# Fitting a helical minibinder to the loops of a CheX-like domain

Oily side chains and polar groups ask different things of a binding partner. The first favor close cover from water, while the second pay for being buried unless they find new hydrogen bonds. This site mixes the two, with aromatic rings, amides and acids spread over loops and neighboring helices. It belongs to a chemotaxis phosphatase CheX-like domain-containing protein from unclassified Deltaproteobacteria.

Target sequence: MKTKIEKALEEATISTFEDICFMYPVPELKDIQKNLKLEAAAEVKYRGEFTGKLLIETRGGLFSAIAANILSNDSPGSRQKKDALGEIANIICGNIVPYLGLGGRGYKIESPKSLNKDELLKQKSQAKPLAKVTLNFNQGRVDVKFFVDDNSAAKEKKG

Starting binder, 64 residues: SAINERILMNLREFLEVAGDLYYAIEYLERVLRKQKEKFGDAPEKQELYRQIEEMIADVEKKLQ

This is the structural model for those sequences.
């Protein structure tokens, strides 16, 4: 059973891809999804009553497809692809922090940071995400993970 | 309309790899429904709606 915040993350992720990128999740297509390499990732940190981050990982051709759709450019440059992925991550994060309590007041969302493969691999040994979503597209796959720092939840509830 | 052409391109690519025709119809209907929910009777969307409806009809013929 999905938690309230996990349902919210799923809805926010779907809506962002549909409304901003006009990309619509496919039903699981087993053969297509099996051969997807990690392409790019971005991280968005937030702080306030709780601290933590959102991690977005793209696989297959999704990194390129996001930028191509947003910019109407079939061959986006590396910076354009990174900026597009970061913007998507920023929008999703902004839609999720209100679910941490008190309507999200007092939260700051930091600028997105692109992650290379080494940085992402270090993240895989980290704590379990509070919420996780996988969406499939015929261009690729996205995984979105939302984390709350362990000690922030106990300290930040009183602020 | 550039985004409409990208939507249509993605739908055509999906249909080339979709093995389950019932899933293909369900997916096309979802895209059509979501577009209509967001944009309604917008003039710039009418051709997109028509082409998606044509794709649905074409897949339905394959089920006969």
């Amino acid at each position: 059973m999905k938690t309230k915040i996990e349902k919210a993350l799923e809805e926010a992720t779907i809506s962002t891809f549909e409304d901003i990128c006009f990309m619509y999740p496919v039903p699981e297509l087993k053969d297509i999804q099996k051969n997807l390499k990690l392409e790019a990732a971005a991280e968005v940190k937030y702080r306030g009553e709780f601290t933590g981050k959102l991690l977005i990982e793209t696989r297959g051709g999704l990194f390129s497809a996001i930028a191509a759709n947003i910019l109407s450019n079939d061959s986006p440059g590396s910076r354009q692809k990174k900026d597009a992925l970061g913007e998507i991550a920023n929008i999703i994060c902004g839609n999720i922090v209100p679910y941490l309590g008190l309507g999200g007041r007092g939260y700051k969302i930091e600028s997105p940071k692109s992650l290379n493969k080494d940085e992402l691999l270090k993240q895989k040994s980290q704590a379990k995400p509070l919420a996780k979503v996988t969406l499939n597209f015929n261009q690729g796959r996205v995984d979105v993970k939302f984390f709350v720092d362990d000690n922030s939840a106990a300290k930040e509830k009183k602020g | 309309s550039a985004i409409n052409e990208r939507i249509l391109m993605n739908l055509r690519e999906f249909l080339e790899v979709a093995g389950d025709l019932y899933y293909a119809i369900e997916y096309l209907e979802r895209v059509l429904r979501k577009q209509k929910e967001k944009f309604g009777d917008a003039p710039e969307k009418q051709e997109l709606y028509r082409q998606i409806e044509e794709m649905i009809a074409d897949v339905e013929k394959k089920l006969q």

None of these binders has been made or assayed, and every structure and outcome here is computed. Each step makes one or more substitutions in the running best and is compared with it.

## The first two helices and their connecting loop

Step 1 puts Phe14Arg/Val31Ile into the binder's first and second helices. The starting design has no reliable pose, so neither old residue has known partners. The variant comes out behind in the prediction, and its own placement is too uncertain to show why.

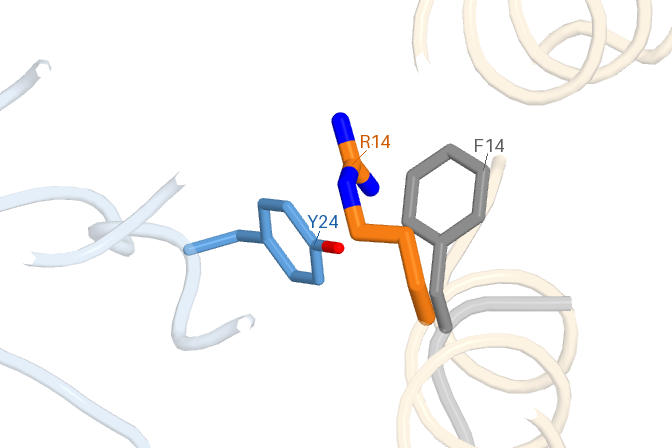
Phe14Arg near target Tyr24, with the old binder laid onto the new pose; in all close-ups the old side chain is gray, the new one orange and target residues blue. These views use one predicted model apiece and draw its polar contacts as dashes; the description keeps to bonds found in a majority of the models.

Step 2, Asn10Asp/Lys34Met, adds a negative charge to helix 1 and takes a positive one from helix 2. A weaker binder is expected. The pose remains unsettled, so neither change can be tied to a contact.

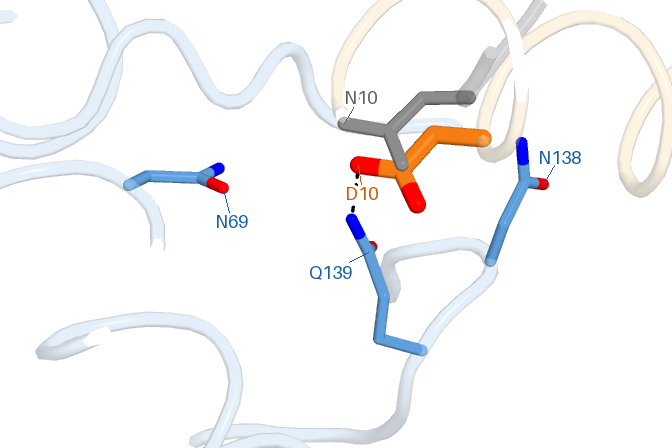
Asn10Asp with target Asn69, Asn138 and Gln139.

Step 3 tries Phe14Met/Gln35Val, trading a ring for a flexible chain and an amide for a branched hydrocarbon. The pair is predicted to destabilize the complex, again without a trustworthy pose.

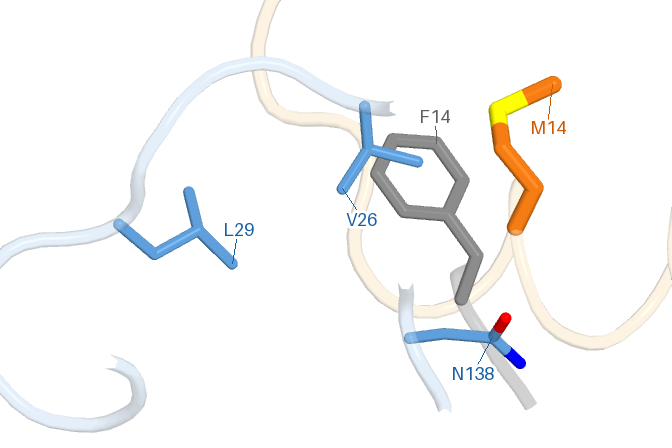
Phe14Met with target Val26, Leu29 and Asn138.

In step 4, Arg6His replaces a long cation in helix 1 with a short, mostly neutral ring. This design falls behind in the prediction. Reach or charge may matter here, though there are no dependable contacts to consult.

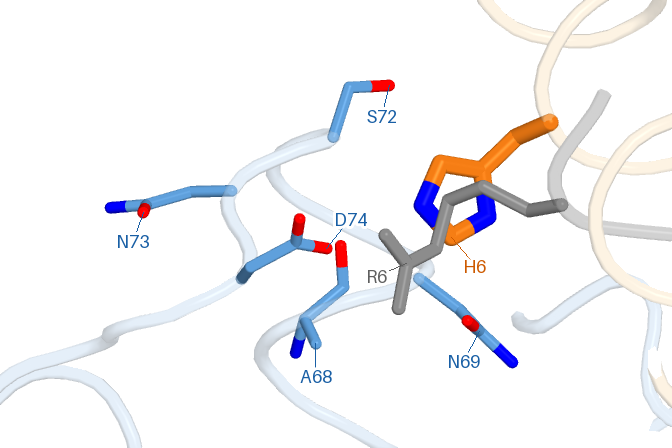
Arg6His beside target Ala68, Asn69, Ser72, Asn73 and Asp74.

Step 5, Asp20Asn, neutralizes an acid in the loop between the two helices. The modelled interface improves, and this becomes the running best. The binder now has a credible pose, yet Asn20 makes no lasting contact with the target. Shedding a negative charge may suit an acidic site, or the effect may lie within the loop itself.

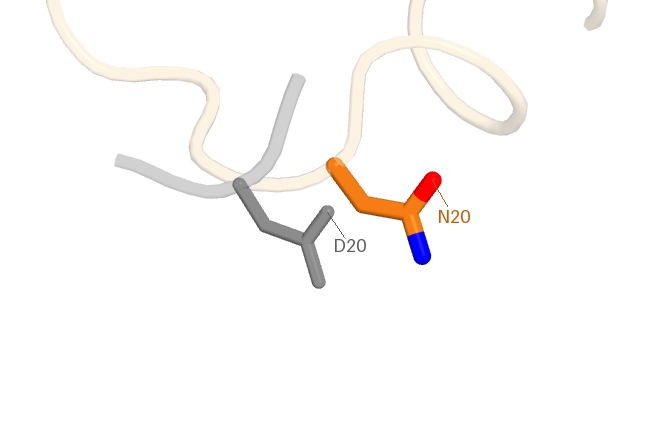
Asp20Asn, with no target residue close enough to be drawn.

## Helix 1 and the target's polar groups

Step 6 is Asn10Tyr/Phe14Gln. In the running best, binder Asn10 hydrogen bonds to target Asn138 and Gln139, and Phe14 rests against target Val26. The variant comes out far behind in the prediction and has no reliable pose. Swapping a small amide for a ring and a ring for an amide plausibly mismatches both spots, but their shares cannot be separated.

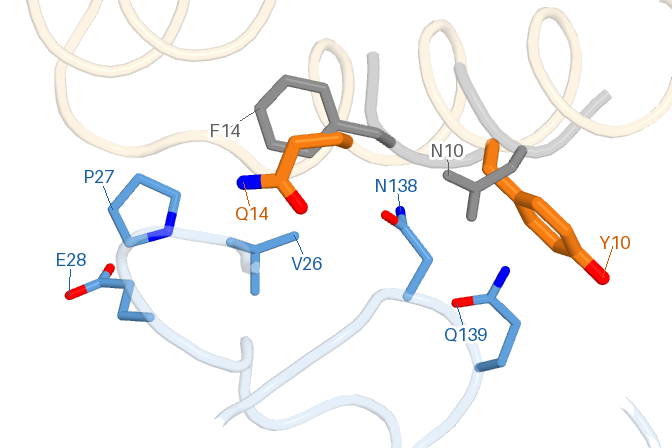
Asn10Tyr/Phe14Gln with target Val26, Pro27, Glu28, Asn138 and Gln139.

Step 7, Met9Arg/Ala18Lys, places positive charges at two binder positions that had no steady hold on the target. The result is expected to be a stronger binder, and both substitutions are kept. Arg9 forms a salt bridge with target Asp74, while Lys18, in the loop, finds no regular partner. The bridge is the visible explanation, although the added charge of Lys18 could also help.

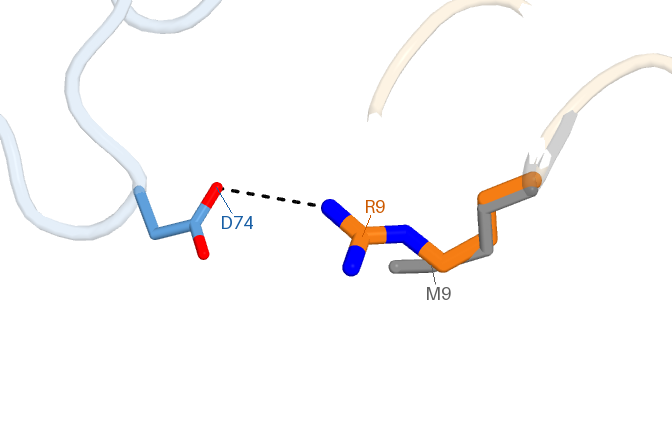
Met9Arg and target Asp74.

Step 8 makes Arg6Trp/Glu13Asn. Binder Arg6 lies against target Ala68 and Asn69, hydrogen bonds to Asn69 and pairs with Asp74, whereas Glu13 only grazes target Asn138. A severe destabilization is predicted, and the pose becomes uncertain. Tryptophan cannot replace the salt bridge, which makes it the likelier cause and fits the earlier histidine result.

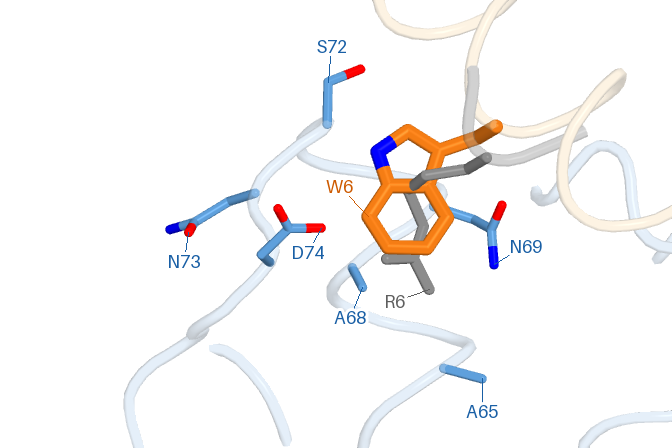
Arg6Trp among target Ala65, Ala68, Asn69, Ser72, Asn73 and Asp74.

## Around target Phe22 and Tyr24

Step 9 brings Tyr27Phe/Val31Phe to helix 2. Binder Tyr27 hydrogen bonds to the backbone of target Tyr24 and lies across Tyr24, Val26 and Pro27. Val31 also touches Tyr24. The modelled interface deteriorates sharply, leaving no dependable pose. Phe27 keeps the bulk without the hydroxyl, and Phe31 may crowd the target's ring.

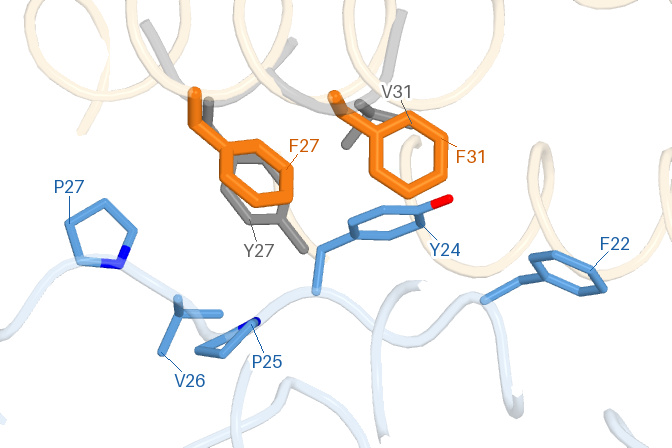
Tyr27Phe/Val31Phe laid onto the earlier design's pose, with target Phe22, Tyr24, Pro25, Val26 and Pro27.

Step 10, Tyr27Trp/Lys38Trp, changes the same tyrosine along with a lysine that leans on target Phe22. The prediction puts it far behind, with its placement unresolved. Two large indoles may be more than this face can accommodate, though either could be responsible.

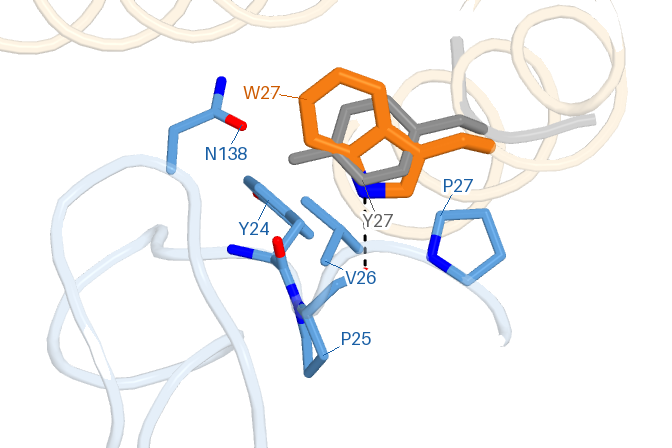
Tyr27Trp with target Tyr24, Pro25, Val26, Pro27 and Asn138.

Step 11 moves to the start of helix 1 with Ala2Asn/Ile3Val. Ala2 sits against target Ser72, and Ile3 against target Phe22 and Asn69. A much weaker binder is expected. Asn2 hardly reaches Ser72, Val3 retains only Phe22, and binder Lys38 loses its contact with that ring. Looser packing around Phe22 probably contributes.

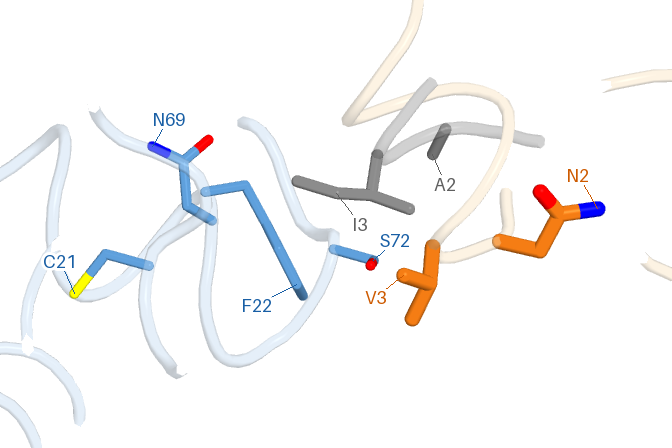
Ala2Asn/Ile3Val with target Cys21, Phe22, Asn69 and Ser72.

Step 12 is Tyr22Glu/Tyr27Val. Binder Tyr22 has no steady target contact, while Tyr27 still has its backbone hydrogen bond and its packing across target Tyr24, Val26 and Pro27. The pair is predicted to stabilize the complex greatly and becomes the running best.

Val27 touches only Tyr24, Glu22 stays clear of the target, and the binder shifts. Its Arg6 gains a hydrogen bond to the backbone of target Ala68 and packing against Ser72, while its Asn10 gains a hydrogen bond to the backbone of target Phe22. In exchange, Ile3 leaves Asn69, Arg6 stops packing against Ala68, and Asn10 releases Gln139. A smaller residue at 27 may let helix 1 seat better, which would fit the results with large rings there, but Glu22 may share the credit.

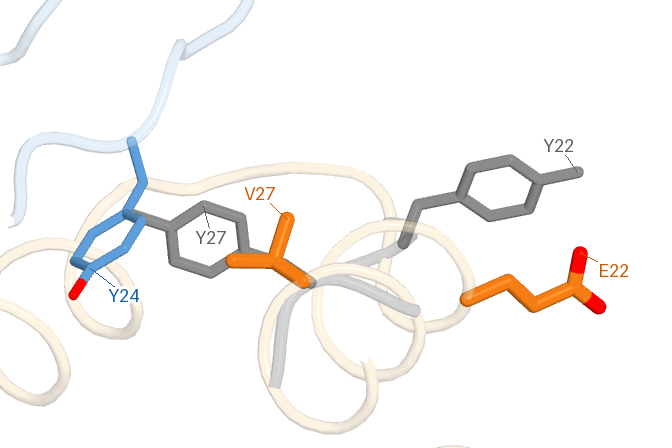
Tyr22Glu/Tyr27Val and target Tyr24, with the old binder laid onto the new pose.

## Helix 1 beside target Asn69 and Ser72

Step 13, Asn10Leu, replaces an amide that now packs against target Phe22 and hydrogen bonds to both its backbone and Asn69. The modelled interface deteriorates. Leucine touches both residues but bonds to neither, and binder Arg6 loses its bond to the Ala68 backbone. Similar size is apparently not enough without the polar groups.

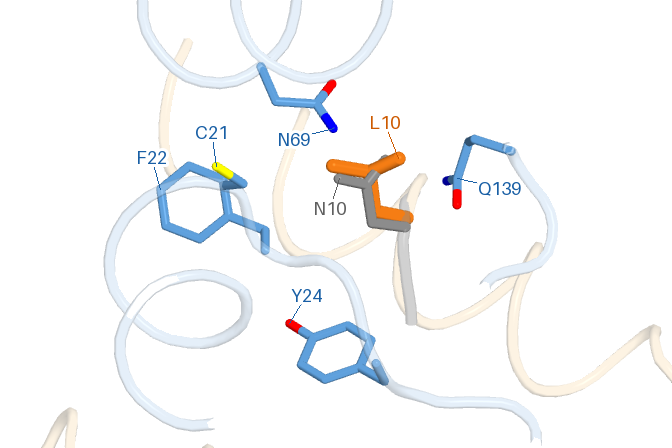
Asn10Leu among target Cys21, Phe22, Tyr24, Asn69 and Gln139.

Step 14, Ala2Lys, lengthens a side chain that now just brushes target Ser72. Predicted binding is essentially unchanged, and the running best keeps alanine. Lys2 does pack against Ser72, but this contact seems to be worth little.

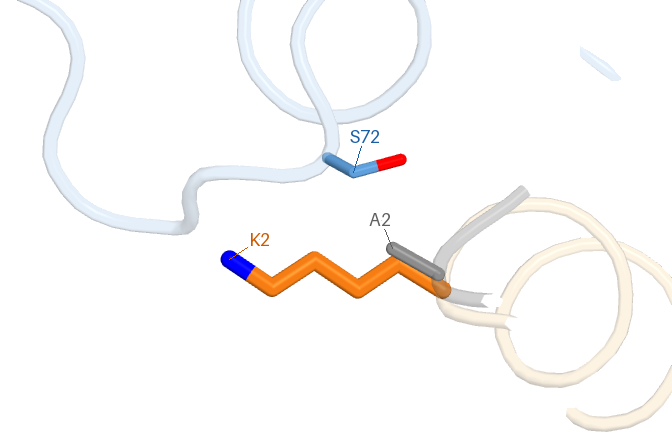
Ala2Lys and target Ser72.

Step 15, Asn10Lys, puts a long cation in place of the amide linking target Asn69 and the Phe22 backbone. It is predicted to destabilize the complex substantially. Lysine keeps the Phe22 packing and the Asn69 bond but misses the backbone, and the pose shifts. Binder Arg6 trades its bonds to the Ala68 backbone and Asn69 for others to the Asn69 backbone and Ser72, while Asn20 reaches target Asn138. The position seems to need a short polar group that can satisfy both partners at once.

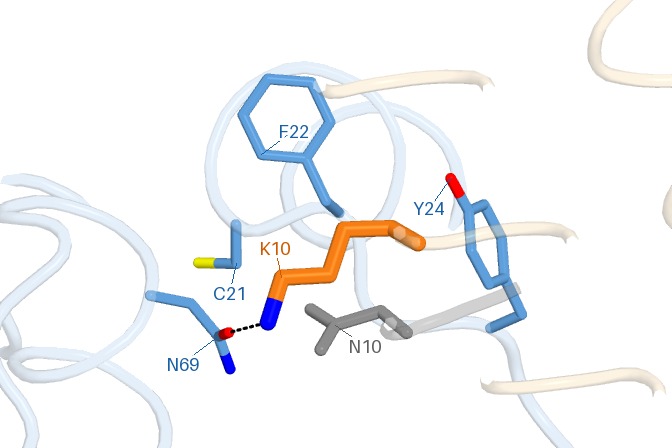
Asn10Lys among target Cys21, Phe22, Tyr24 and Asn69.

## The target's acids and the aromatic patch

Step 16 is Arg30Asn/Asp58Lys. Binder Arg30 forms a salt bridge with target Glu18, and Asp58, on helix 3, has no steady target contact. The variant is expected to bind more weakly. Asn30 still hydrogen bonds to Glu18 and Lys58 finds no partner, so the lost charge pairing is the likely cost.

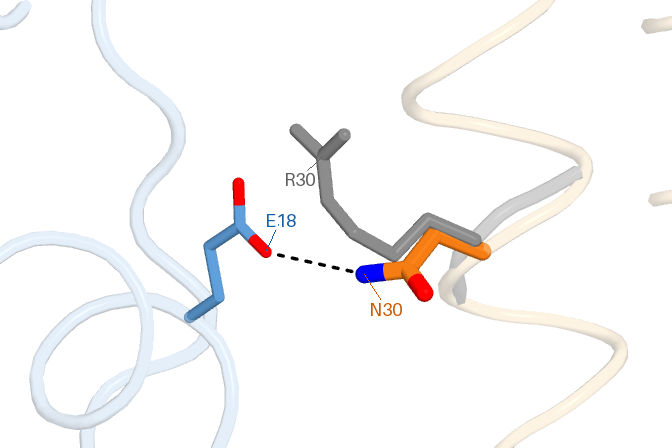
Arg30Asn and target Glu18.

Step 17 combines Ala2Lys/Arg30Asn, altering the light touch on Ser72 and the bridge to Glu18. This design lands far behind in the prediction. Lys2 packs against Ser72 and Asn30 bonds to Glu18. Binder Lys34 picks up a bridge to Glu18 and Asn20 a bond to Asn138, but Glu13 and Tyr23 lose their hydrogen bonds to target Asn138 and Pro25. Since Ala2Lys alone was neutral, the evidence points to losing Arg30, though the two changes may interact.

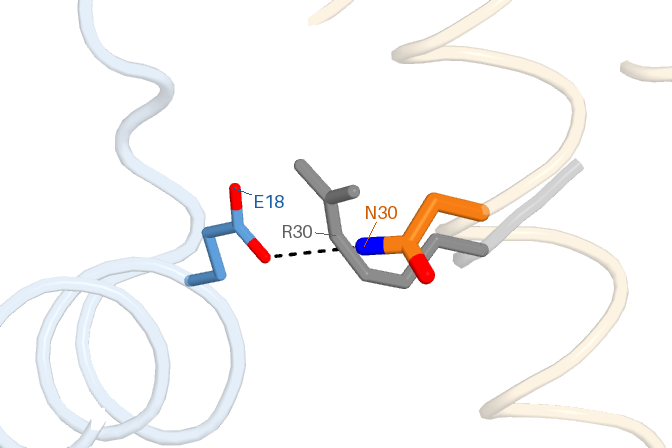
Arg30Asn and target Glu18 in the Ala2Lys/Arg30Asn variant.

Step 18, Leu11Val/Phe14Ile, shrinks two binder residues that cover target Tyr24, with Phe14 also reaching Val26. The modelled interface deteriorates. Both replacements still touch Tyr24, but Ile14 misses Val26. New contacts from binder Asn10 to Tyr24, Glu13 to Gln139 and Tyr23 to Pro25 do not make up the difference. Thinner hydrophobic cover may be to blame, or the poorer helix propensity of beta-branched residues.

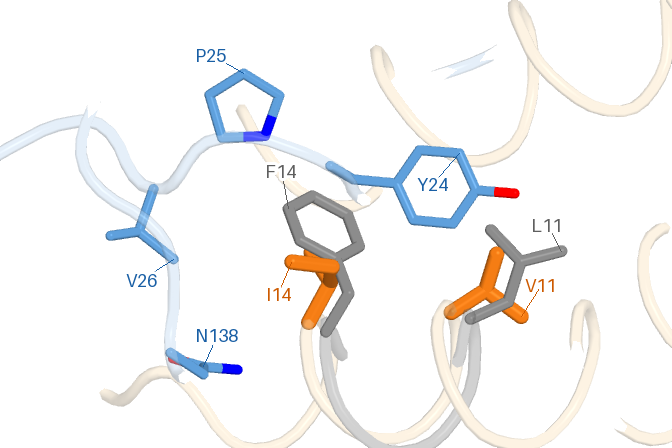
Leu11Val/Phe14Ile with target Tyr24, Pro25, Val26 and Asn138.

Step 19, Arg9Asn/Asn10Tyr, replaces the residue bridging to target Asp74 and its neighbor, which bonds to Asn69 and the Phe22 backbone. A far weaker binder is expected, and no reliable pose emerges. Asn9 lacks the charge and Tyr10 is probably too large for the amide's place, so both may contribute.

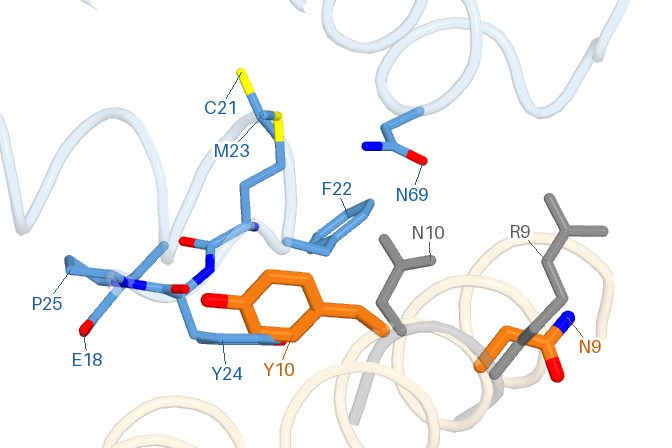
Arg9Asn/Asn10Tyr laid onto the earlier design's pose, with target Glu18, Cys21, Phe22, Met23, Tyr24, Pro25 and Asn69.

## What this target wants

The best design overall comes from step 12 and carries Met9Arg/Ala18Lys/Asp20Asn/Tyr22Glu/Tyr27Val. It comes out far ahead of the start in the prediction, with a confidently modelled interface.

Final binder: SAINERILRNLREFLEVKGNLEYAIEVLERVLRKQKEKFGDAPEKQELYRQIEEMIADVEKKLQ

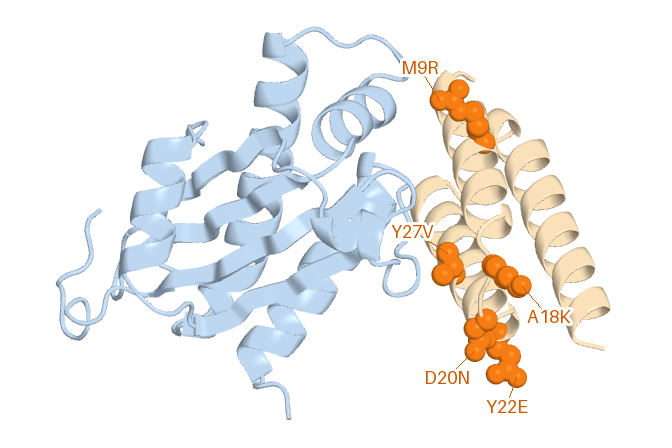
The final complex, with the target pale blue, the binder pale orange and side chains that differ from the start as orange spheres.

The predictions favor hydrophobic cover over the target's two rings. Binder Ile3 and Ile7 meet Phe22, while Leu11, Phe14, Val27 and Val31 surround Tyr24, and Phe14 and Val17 reach Val26. Helix 1 appears to prefer its fuller side chains at 3, 11 and 14, and helix 2 compact ones at 27 and 31, although these positions were only changed in pairs.

Around that patch, the predictions favor positive charges facing the target's acids: binder Arg6 and Arg9 at Asp74, Arg30 at Glu18 and Lys34 at Asp19. They also favor asparagine at binder position 10, where it bonds to Asn69 and the Phe22 backbone, and asparagine over aspartate at loop position 20.

They argue against replacing Asn10 with anything greasy, long or bulky, neutralizing the arginines, or adding large rings to helix 2. Extra contacts alone are a poor guide, since the largest predicted gain came with a smaller side chain at 27 and a shift in how the binder sits.